Designing a nanobody against TusB

The site on TusB, a sulfurtransferase complex subunit from a Methylococcales bacterium, posed a problem of mixed chemistry. Aliphatic and aromatic side chains, which favor burial, lay beside aspartates, which are costly to bury without a polar partner.

Target sequence: MLHIIAQSPIDSAIFQRIGAGDDVLFLDKAVLNLLEKGLLSEVLRSLLVEYQFFALADDLDVRGISSSELLQGITVITYSDFVNLTVKNSLIQTWS

Starting nanobody: EVQLVESGGGLVQAGGSLRLSCVASGIKGGMLLMAWYRQPPGNERDWVATIFRRREYYADSVKGRFTVSRDNAKNTLYLQMNSLEPEDTATYYCWDILDDIWGQGTLVTVSS

The two are predicted to dock like this:
Amino acid sequence: MLHIIAQSPIDSAIFQRIGAGDDVLFLDKAVLNLLEKGLLSEVLRSLLVEYQFFALADDLDVRGISSSELLQGITVITYSDFVNLTVKNSLIQTWS
Amino acid sequence: EVQLVESGGGLVQAGGSLRLSCVASGIKGGMLLMAWYRQPPGNERDWVATIFRRREYYADSVKGRFTVSRDNAKNTLYLQMNSLEPEDTATYYCWDILDDIWGQGTLVTVSS
């Protein structure tokens, strides 16, 4: 299942809905949740042990965020990679 | 309430062209991430094309023949289908991925 997160800050209820092997993608301003110095960094760091977290490179670039400012374990992806995630996953849930 | 209504399907001979439309109403988040899928008779839905923001992506089977586009002023998604083949016969659906809304589908039949 693919979860698309477009909100900032994240509603913590999301974390109870993510299942093992699910992909989680952060779009737009939601990439701000992935900053190492962010308010939810400790919670997200613990979740990265079990889940695949993705951020769009373009949404980081337009905000002047380098990958070194992100939590360790975040996978930065292209637009093409994102489209492939939406094709690979027949079930998609959006949080906005 | 968000609704998607496809139109433009019909019967066409191989080598012909069709233009499908998907009109969106009640959109709250815009048409940022839109896709076309198709379901051939007796088969599963297959991805056709995606438009995300200002970029277009295509399945290998339709590259160079199909073009996805969007008119934000009309809240309409288009699929221009050229050089149609019998294998393109399917019900075509538009999908607003971020809102998780599907249209009802429009049937395209390509005869030899």

None of these binders was made or tested, and every structure and binding effect was computed. Numbering runs sequentially along each chain, without an antibody scheme. All substitutions were in the nanobody, and each mutant was built from and compared with the working design, the best so far.

At the start, the nanobody's Leu33 (CDR1), Trp47 (framework) and CDR2 lay against the target helix bearing Tyr79, Phe82 and Val83. Its CDR3 reached the target's strand residues Ile4, Ile92 and Thr94.

1. The first mutant changed Leu98 to Asp and Asp100 to Leu in CDR3. The working design was the better predicted binder by far. Leu98 had packed against the target's Ile4 and Thr94, whereas Asp100 had only grazed Ile92. The mutant could not be placed reliably, perhaps because a carboxylate suited that nonpolar spot poorly.

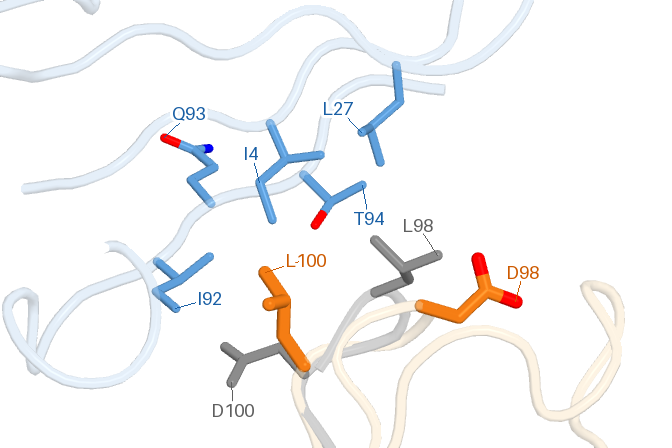
Leu98 to Asp and Asp100 to Leu, overlaid on the earlier pose near Ile4, Ile92 and Thr94, with old side chains gray, new ones orange and target residues blue. In every panel, a dashed line is a polar contact in that particular model; the text counts only contacts that most of the models share.

2. The predicted outcome of Gly30 to Glu, Leu33 to Met and Leu98 to Phe was a large gain in binding. Met33 kept leucine's contact with the target's Phe82 and added Val83 and Thr86. Phe98 added Phe82 while retaining Ile4 and a backbone hydrogen bond to Thr94. Position 30 had no steady partner either way. Fuller nonpolar packing probably helped, though credit could not be divided. This became the working design.

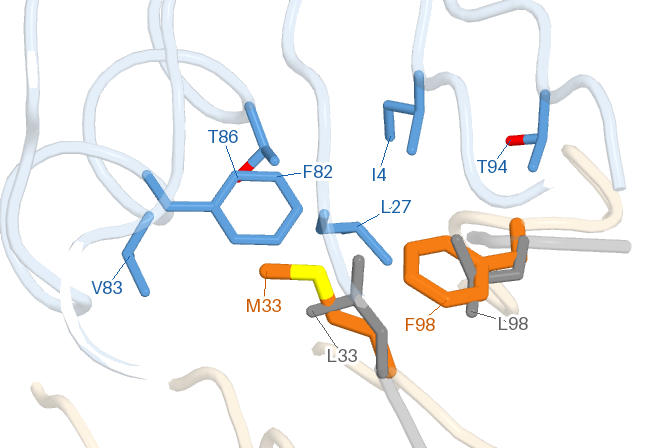
Leu33 to Met and Leu98 to Phe beside the target's Ile4, Phe82, Val83 and Thr86.

3. Changing Arg53 to Tyr in CDR2 and Trp95 to Tyr in CDR3 sharply reduced predicted binding, and no dependable pose emerged. Arg53 had formed a salt bridge with the target's Asp59 and a hydrogen bond to Tyr79, while Trp95 had rested on Ile92. Tyrosine could not supply arginine's charge, a plausible cause.

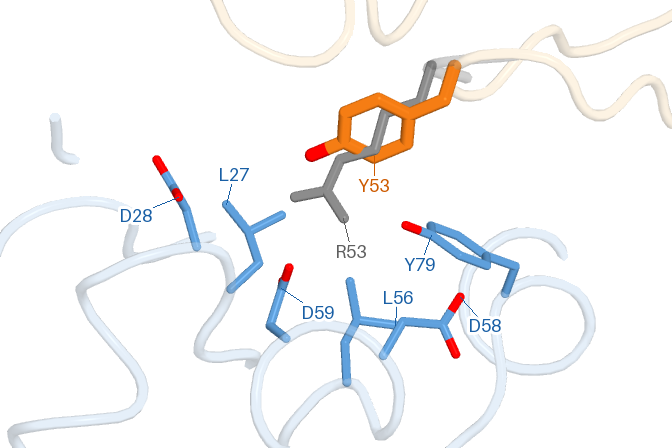
Arg53 to Tyr near the target's Asp58, Asp59 and Tyr79.

4. Between the working design and the mutant with Met33 to Tyr and Phe98 to Lys, the predictions strongly preferred the working design. The nanobody shifted, with Tyr33 hydrogen bonding to the target's Asp59 and Lys98 pairing with Asp28. These polar contacts apparently did not repay the packing that both positions lost on Phe82 and its neighbors.

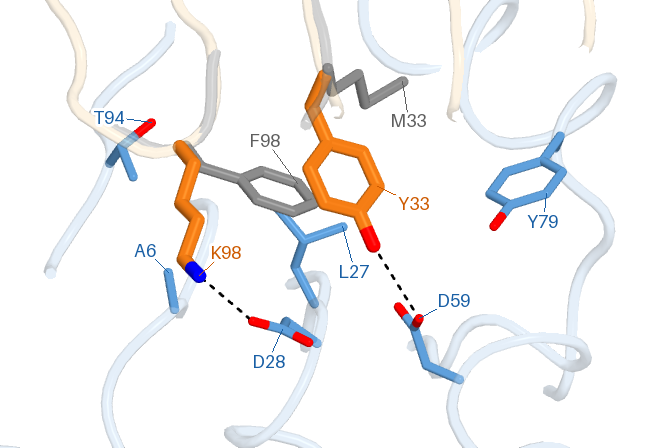
Met33 to Tyr and Phe98 to Lys near the target's Asp28 and Asp59, with the old binder overlaid on the new pose.

5. The computed result of Thr50 to Ile, Tyr57 to His and Phe98 to Val was a heavy loss of binding, with no trustworthy pose. Thr50 had touched the target's Val83, and Tyr57 had covered Tyr79, Ser80 and Val83. Shrinking the aromatic side chains at 57 and 98 may have cost too much buried surface.

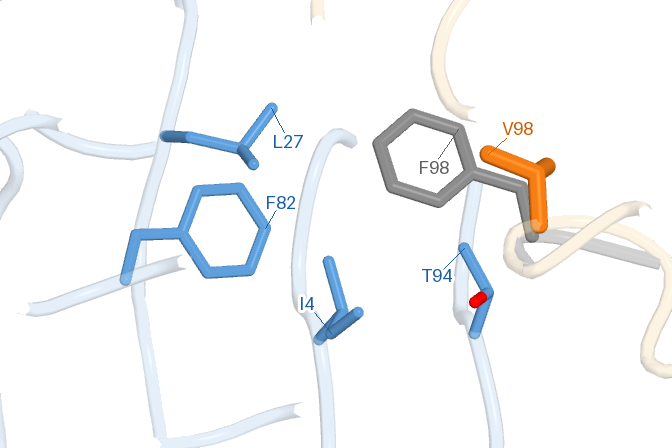
Phe98 to Val, overlaid on the earlier pose beside the target's Ile4, Phe82 and Thr94.

6. Changing Met33 to Leu and Arg55 to Ser greatly weakened modelled binding. Leu33 kept the target's Phe82 but lost Val83 and Thr86, and Ser55 scarcely reached Tyr79, against which arginine had packed. Branched leucine seemed to lack methionine's reach, although either substitution could have contributed.

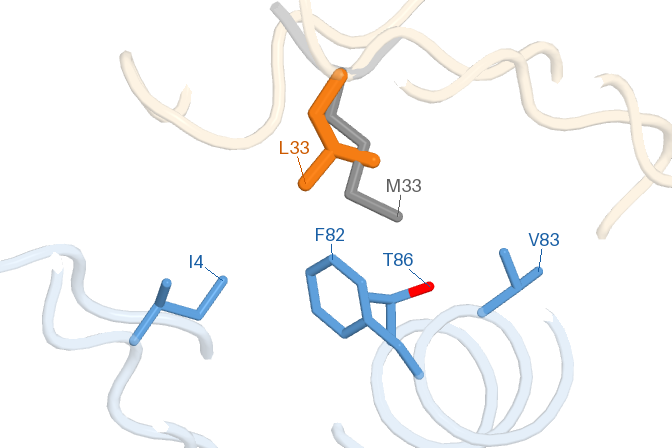
Met33 to Leu beside the target's Phe82, Val83 and Thr86.

7. Against the mutant with Phe52 to Ile, Arg55 to Lys and Asp100 to Asn, the working design was the better predicted binder. Ile52 still met the target's Tyr79 and Phe82, Lys55 only brushed Tyr79, and Asn100 reached Thr94. Elsewhere, Met33 left Val83 and Thr86 for Leu27, and Phe98 left Ile4 for Ala6, suggesting a poorer overall fit.

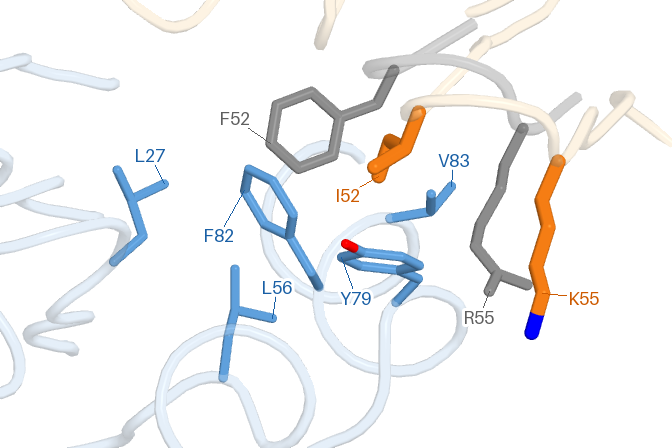
Phe52 to Ile and Arg55 to Lys near the target's Tyr79 and Phe82.

8. The expected outcome of Arg54 to Glu and Tyr57 to Trp, both in CDR2, was a gain in binding. Trp57 covered the same target residues as tyrosine and added a hydrogen bond to Ser80. Position 54 had no steady contact before or after, making the broader ring the likelier cause, though a charge effect remained possible. Both substitutions were carried forward.

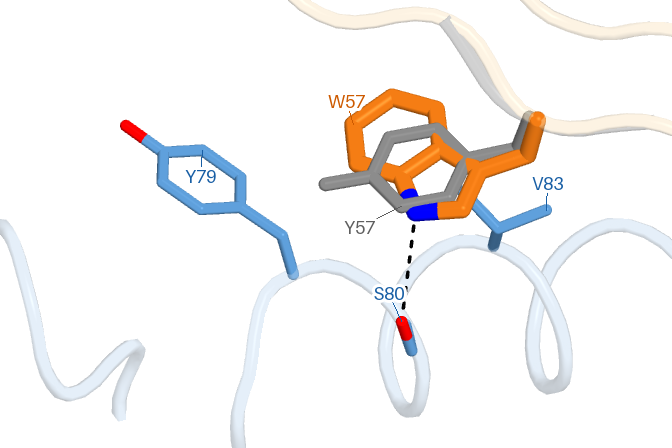
Tyr57 to Trp against the target's Tyr79, Ser80 and Val83.

9. Changing Trp57 to Phe and Ile97 to Val did essentially nothing to predicted binding. Phe57 kept the packing but lost the hydrogen bond to the target's Ser80, which therefore seemed dispensable. Val97, like isoleucine, rested on Thr86. The working design stayed unchanged.

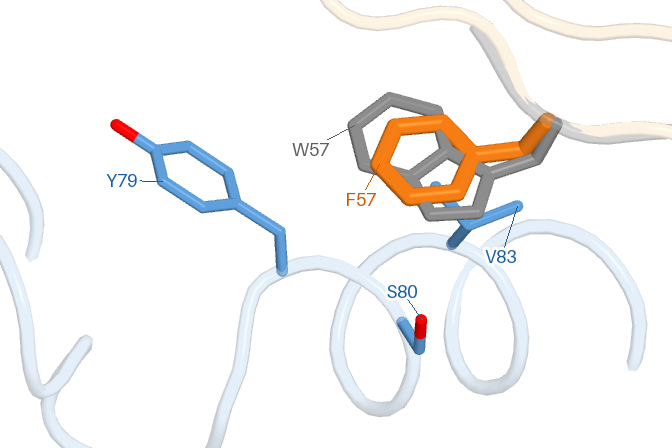
Trp57 to Phe beside the target's Tyr79, Ser80 and Val83.

10. Compared with the mutant carrying Trp57 to Phe and Phe98 to Ile, the working design was predicted to bind much better. Phe57 behaved as before. Ile98 kept the backbone hydrogen bond to the target's Thr94 but lost phenylalanine's packing on Ile4, Leu27, Phe82 and Thr94. Since mutant 9 had tolerated Phe57, the missing ring at 98 was the probable cause.

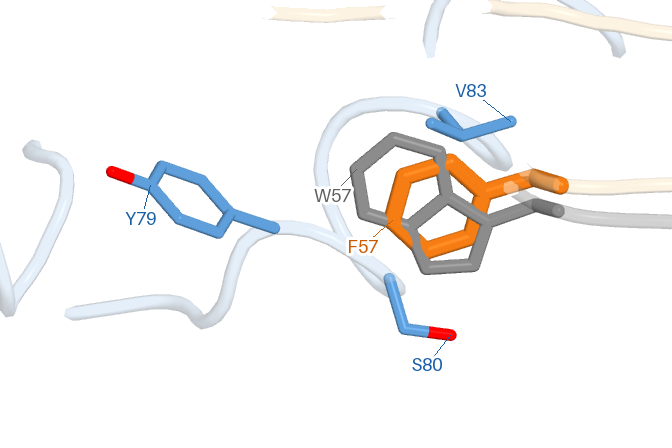
Trp57 to Phe near the target's Tyr79, Ser80 and Val83.

11. The modelled outcome of Arg55 to Gly and Trp95 to Tyr was a gain in binding. Gly55 gave up arginine's contact with the target's Tyr79, and Tyr95 only grazed Ile92, where tryptophan had packed on both Thr86 and Ile92. The contacts did not explain the gain. This became the working design, which also pointed to Arg53 as the costly loss in mutant 3.

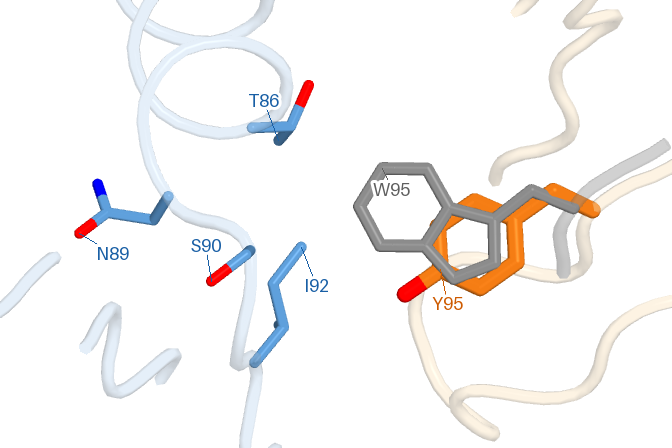
Trp95 to Tyr near the target's Thr86 and Ile92.

12. Changing Arg53 to Val, Tyr95 to Trp and Ile97 to Pro severely reduced predicted binding and left the pose uncertain. Valine could not pair with the target's Asp59, and proline may have distorted CDR3 where Ile97 had met Thr86. Trp95 had been accommodated earlier and was a less likely cause.

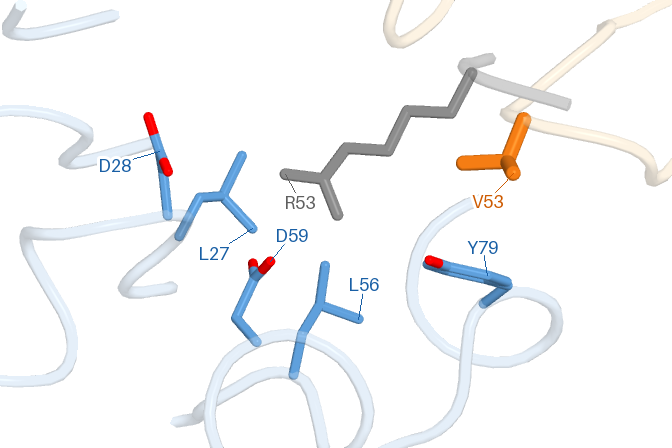
Arg53 to Val near the target's Asp59 and Tyr79.

13. Set beside the mutant with Phe52 to Pro, Tyr95 to Ser and Ile97 to Lys, the working design was by far the better predicted binder. Pro52 kept the target's Tyr79 but lost Phe82, Ser95 had no steady partner, and Lys97 lay along Thr86 and Ile92. Met33 and Arg53 also lost packing, so the damage probably spread beyond the substituted positions.

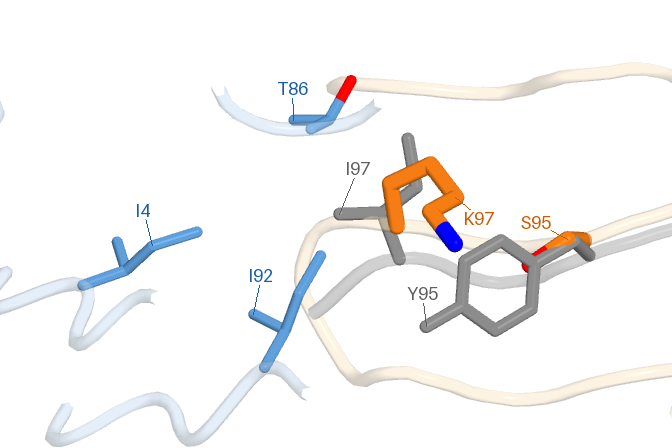
Tyr95 to Ser and Ile97 to Lys near the target's Thr86 and Ile92.

14. The predicted result of Thr50 to Ala, Phe52 to Leu and Ile97 to Pro was a large loss of binding, without a credible pose. Smaller side chains at 50 and 52 may have left gaps over the target's Val83, Tyr79 and Phe82, but Pro97 was again a possible cause.

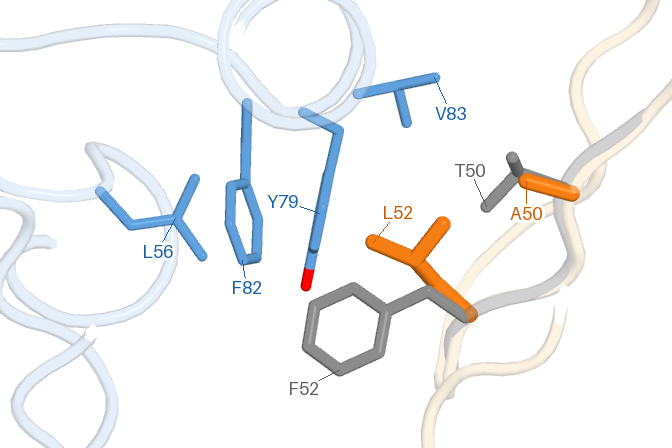
Thr50 to Ala and Phe52 to Leu, overlaid on the earlier pose near the target's Tyr79, Phe82 and Val83.

15. Changing Arg53 to Glu, Phe98 to Asn and Asp100 to Asn cut expected binding steeply, and the mutant found no reliable placement. In the earlier pose, Glu53 would have faced the like charge of the target's Asp59, and Asn98 would have offered a polar amide to Ile4 and Phe82. Either could explain the loss.

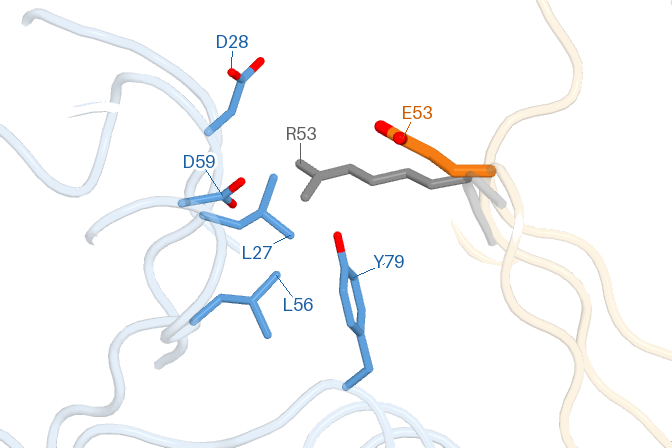
Arg53 to Glu, overlaid on the earlier pose near the target's Asp28, Asp59 and Tyr79.

16. Of the working design and the mutant with Met33 to Leu, Trp57 to Ile and Asp100 to Met, the former was predicted to bind far better. The mutant's pose was unresolved. Position 100 had been marginal, so the likelier costs were Met33's reach to the target's Thr86 and the ring over Tyr79 and Val83.

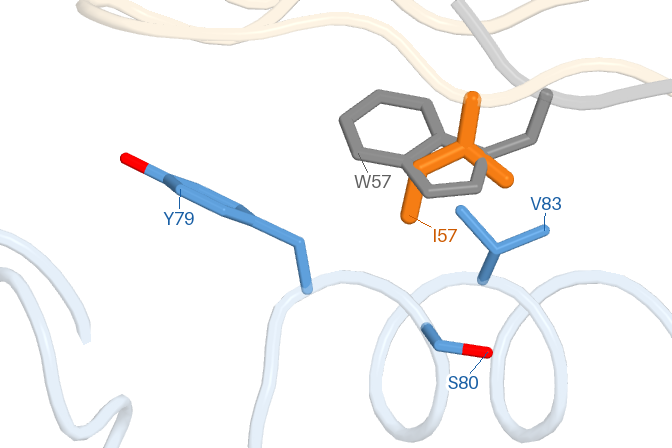
Trp57 to Ile beside the target's Tyr79, Ser80 and Val83.

17. The computed outcome of Arg53 to Tyr and Trp57 to Val was a major loss of binding, again with no convincing pose. The substitutions removed both the charge that had met the target's Asp59 and the ring that had covered its helix, and their effects could not be separated.

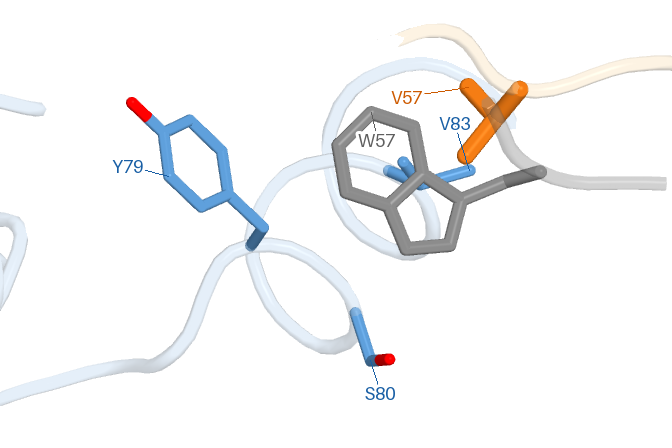
Trp57 to Val beside the target's Tyr79, Ser80 and Val83.

18. Changing Met33 to Leu and Ile97 to Val greatly reduced predicted binding. Both positions lost the target's Thr86, as Leu33 kept only Phe82 and Val97 moved to Ile92. Because mutant 9 had tolerated Val97, the loss of methionine was the likelier cause, in agreement with mutant 6.

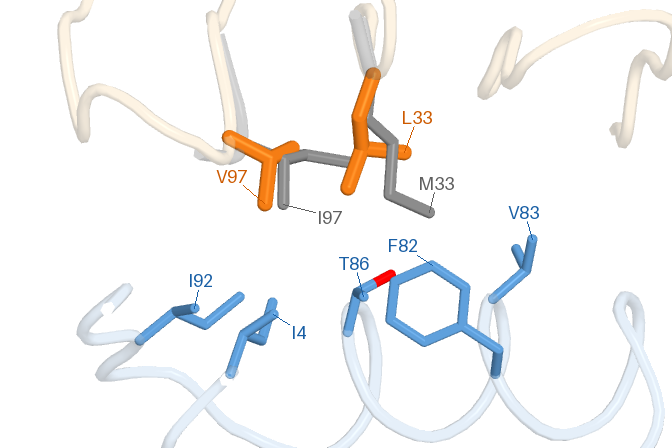
Met33 to Leu and Ile97 to Val near the target's Phe82, Thr86 and Ile92.

The best design was mutant 11, which had a confidently modelled interface and was predicted to bind far better than the starting nanobody. It carried Glu30, Met33, Glu54, Gly55, Trp57, Tyr95 and Phe98.

Final nanobody: EVQLVESGGGLVQAGGSLRLSCVASGIKGEMLMMAWYRQPPGNERDWVATIFREGEWYADSVKGRFTVSRDNAKNTLYLQMNSLEPEDTATYYCYDIFDDIWGQGTLVTVSS

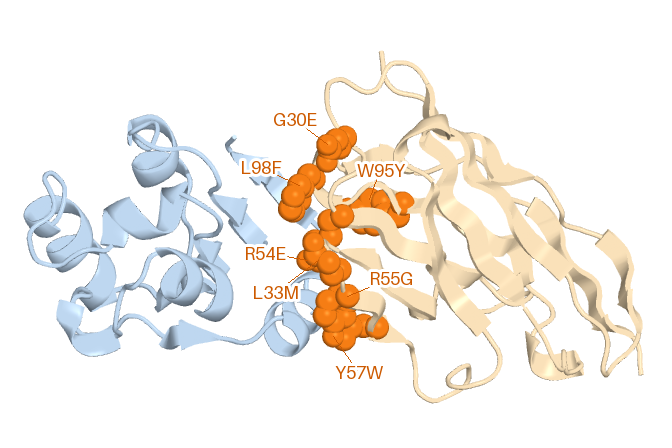
The final complex, with the target pale blue, the nanobody pale orange and side chains that differ from the start as orange spheres.

The predictions favored close nonpolar packing around the target's Phe82, with a positive charge beside Asp59. In the nanobody, this meant flexible Met33 reaching Phe82 and Thr86, Phe98 against Ile4 and Phe82 with its backbone bonded to Thr94, and Arg53 engaging Asp59 and Tyr79. Position 57 favored an aromatic ring over Tyr79, Ser80 and Val83, either Trp or Phe. Trp47, Thr50, Phe52 and Ile97 completed the packing, although Trp47 was never varied and the others were never changed alone. Positions 55 and 95 needed little direct contact.

The predictions disfavored mutants with Leu or Tyr in place of Met33, aliphatic or polar residues in place of Phe98, or proline at 52 or 97, as well as those that lost Arg53 or the large ring at 57. Every mutant combined substitutions, so these preferences remained inferences.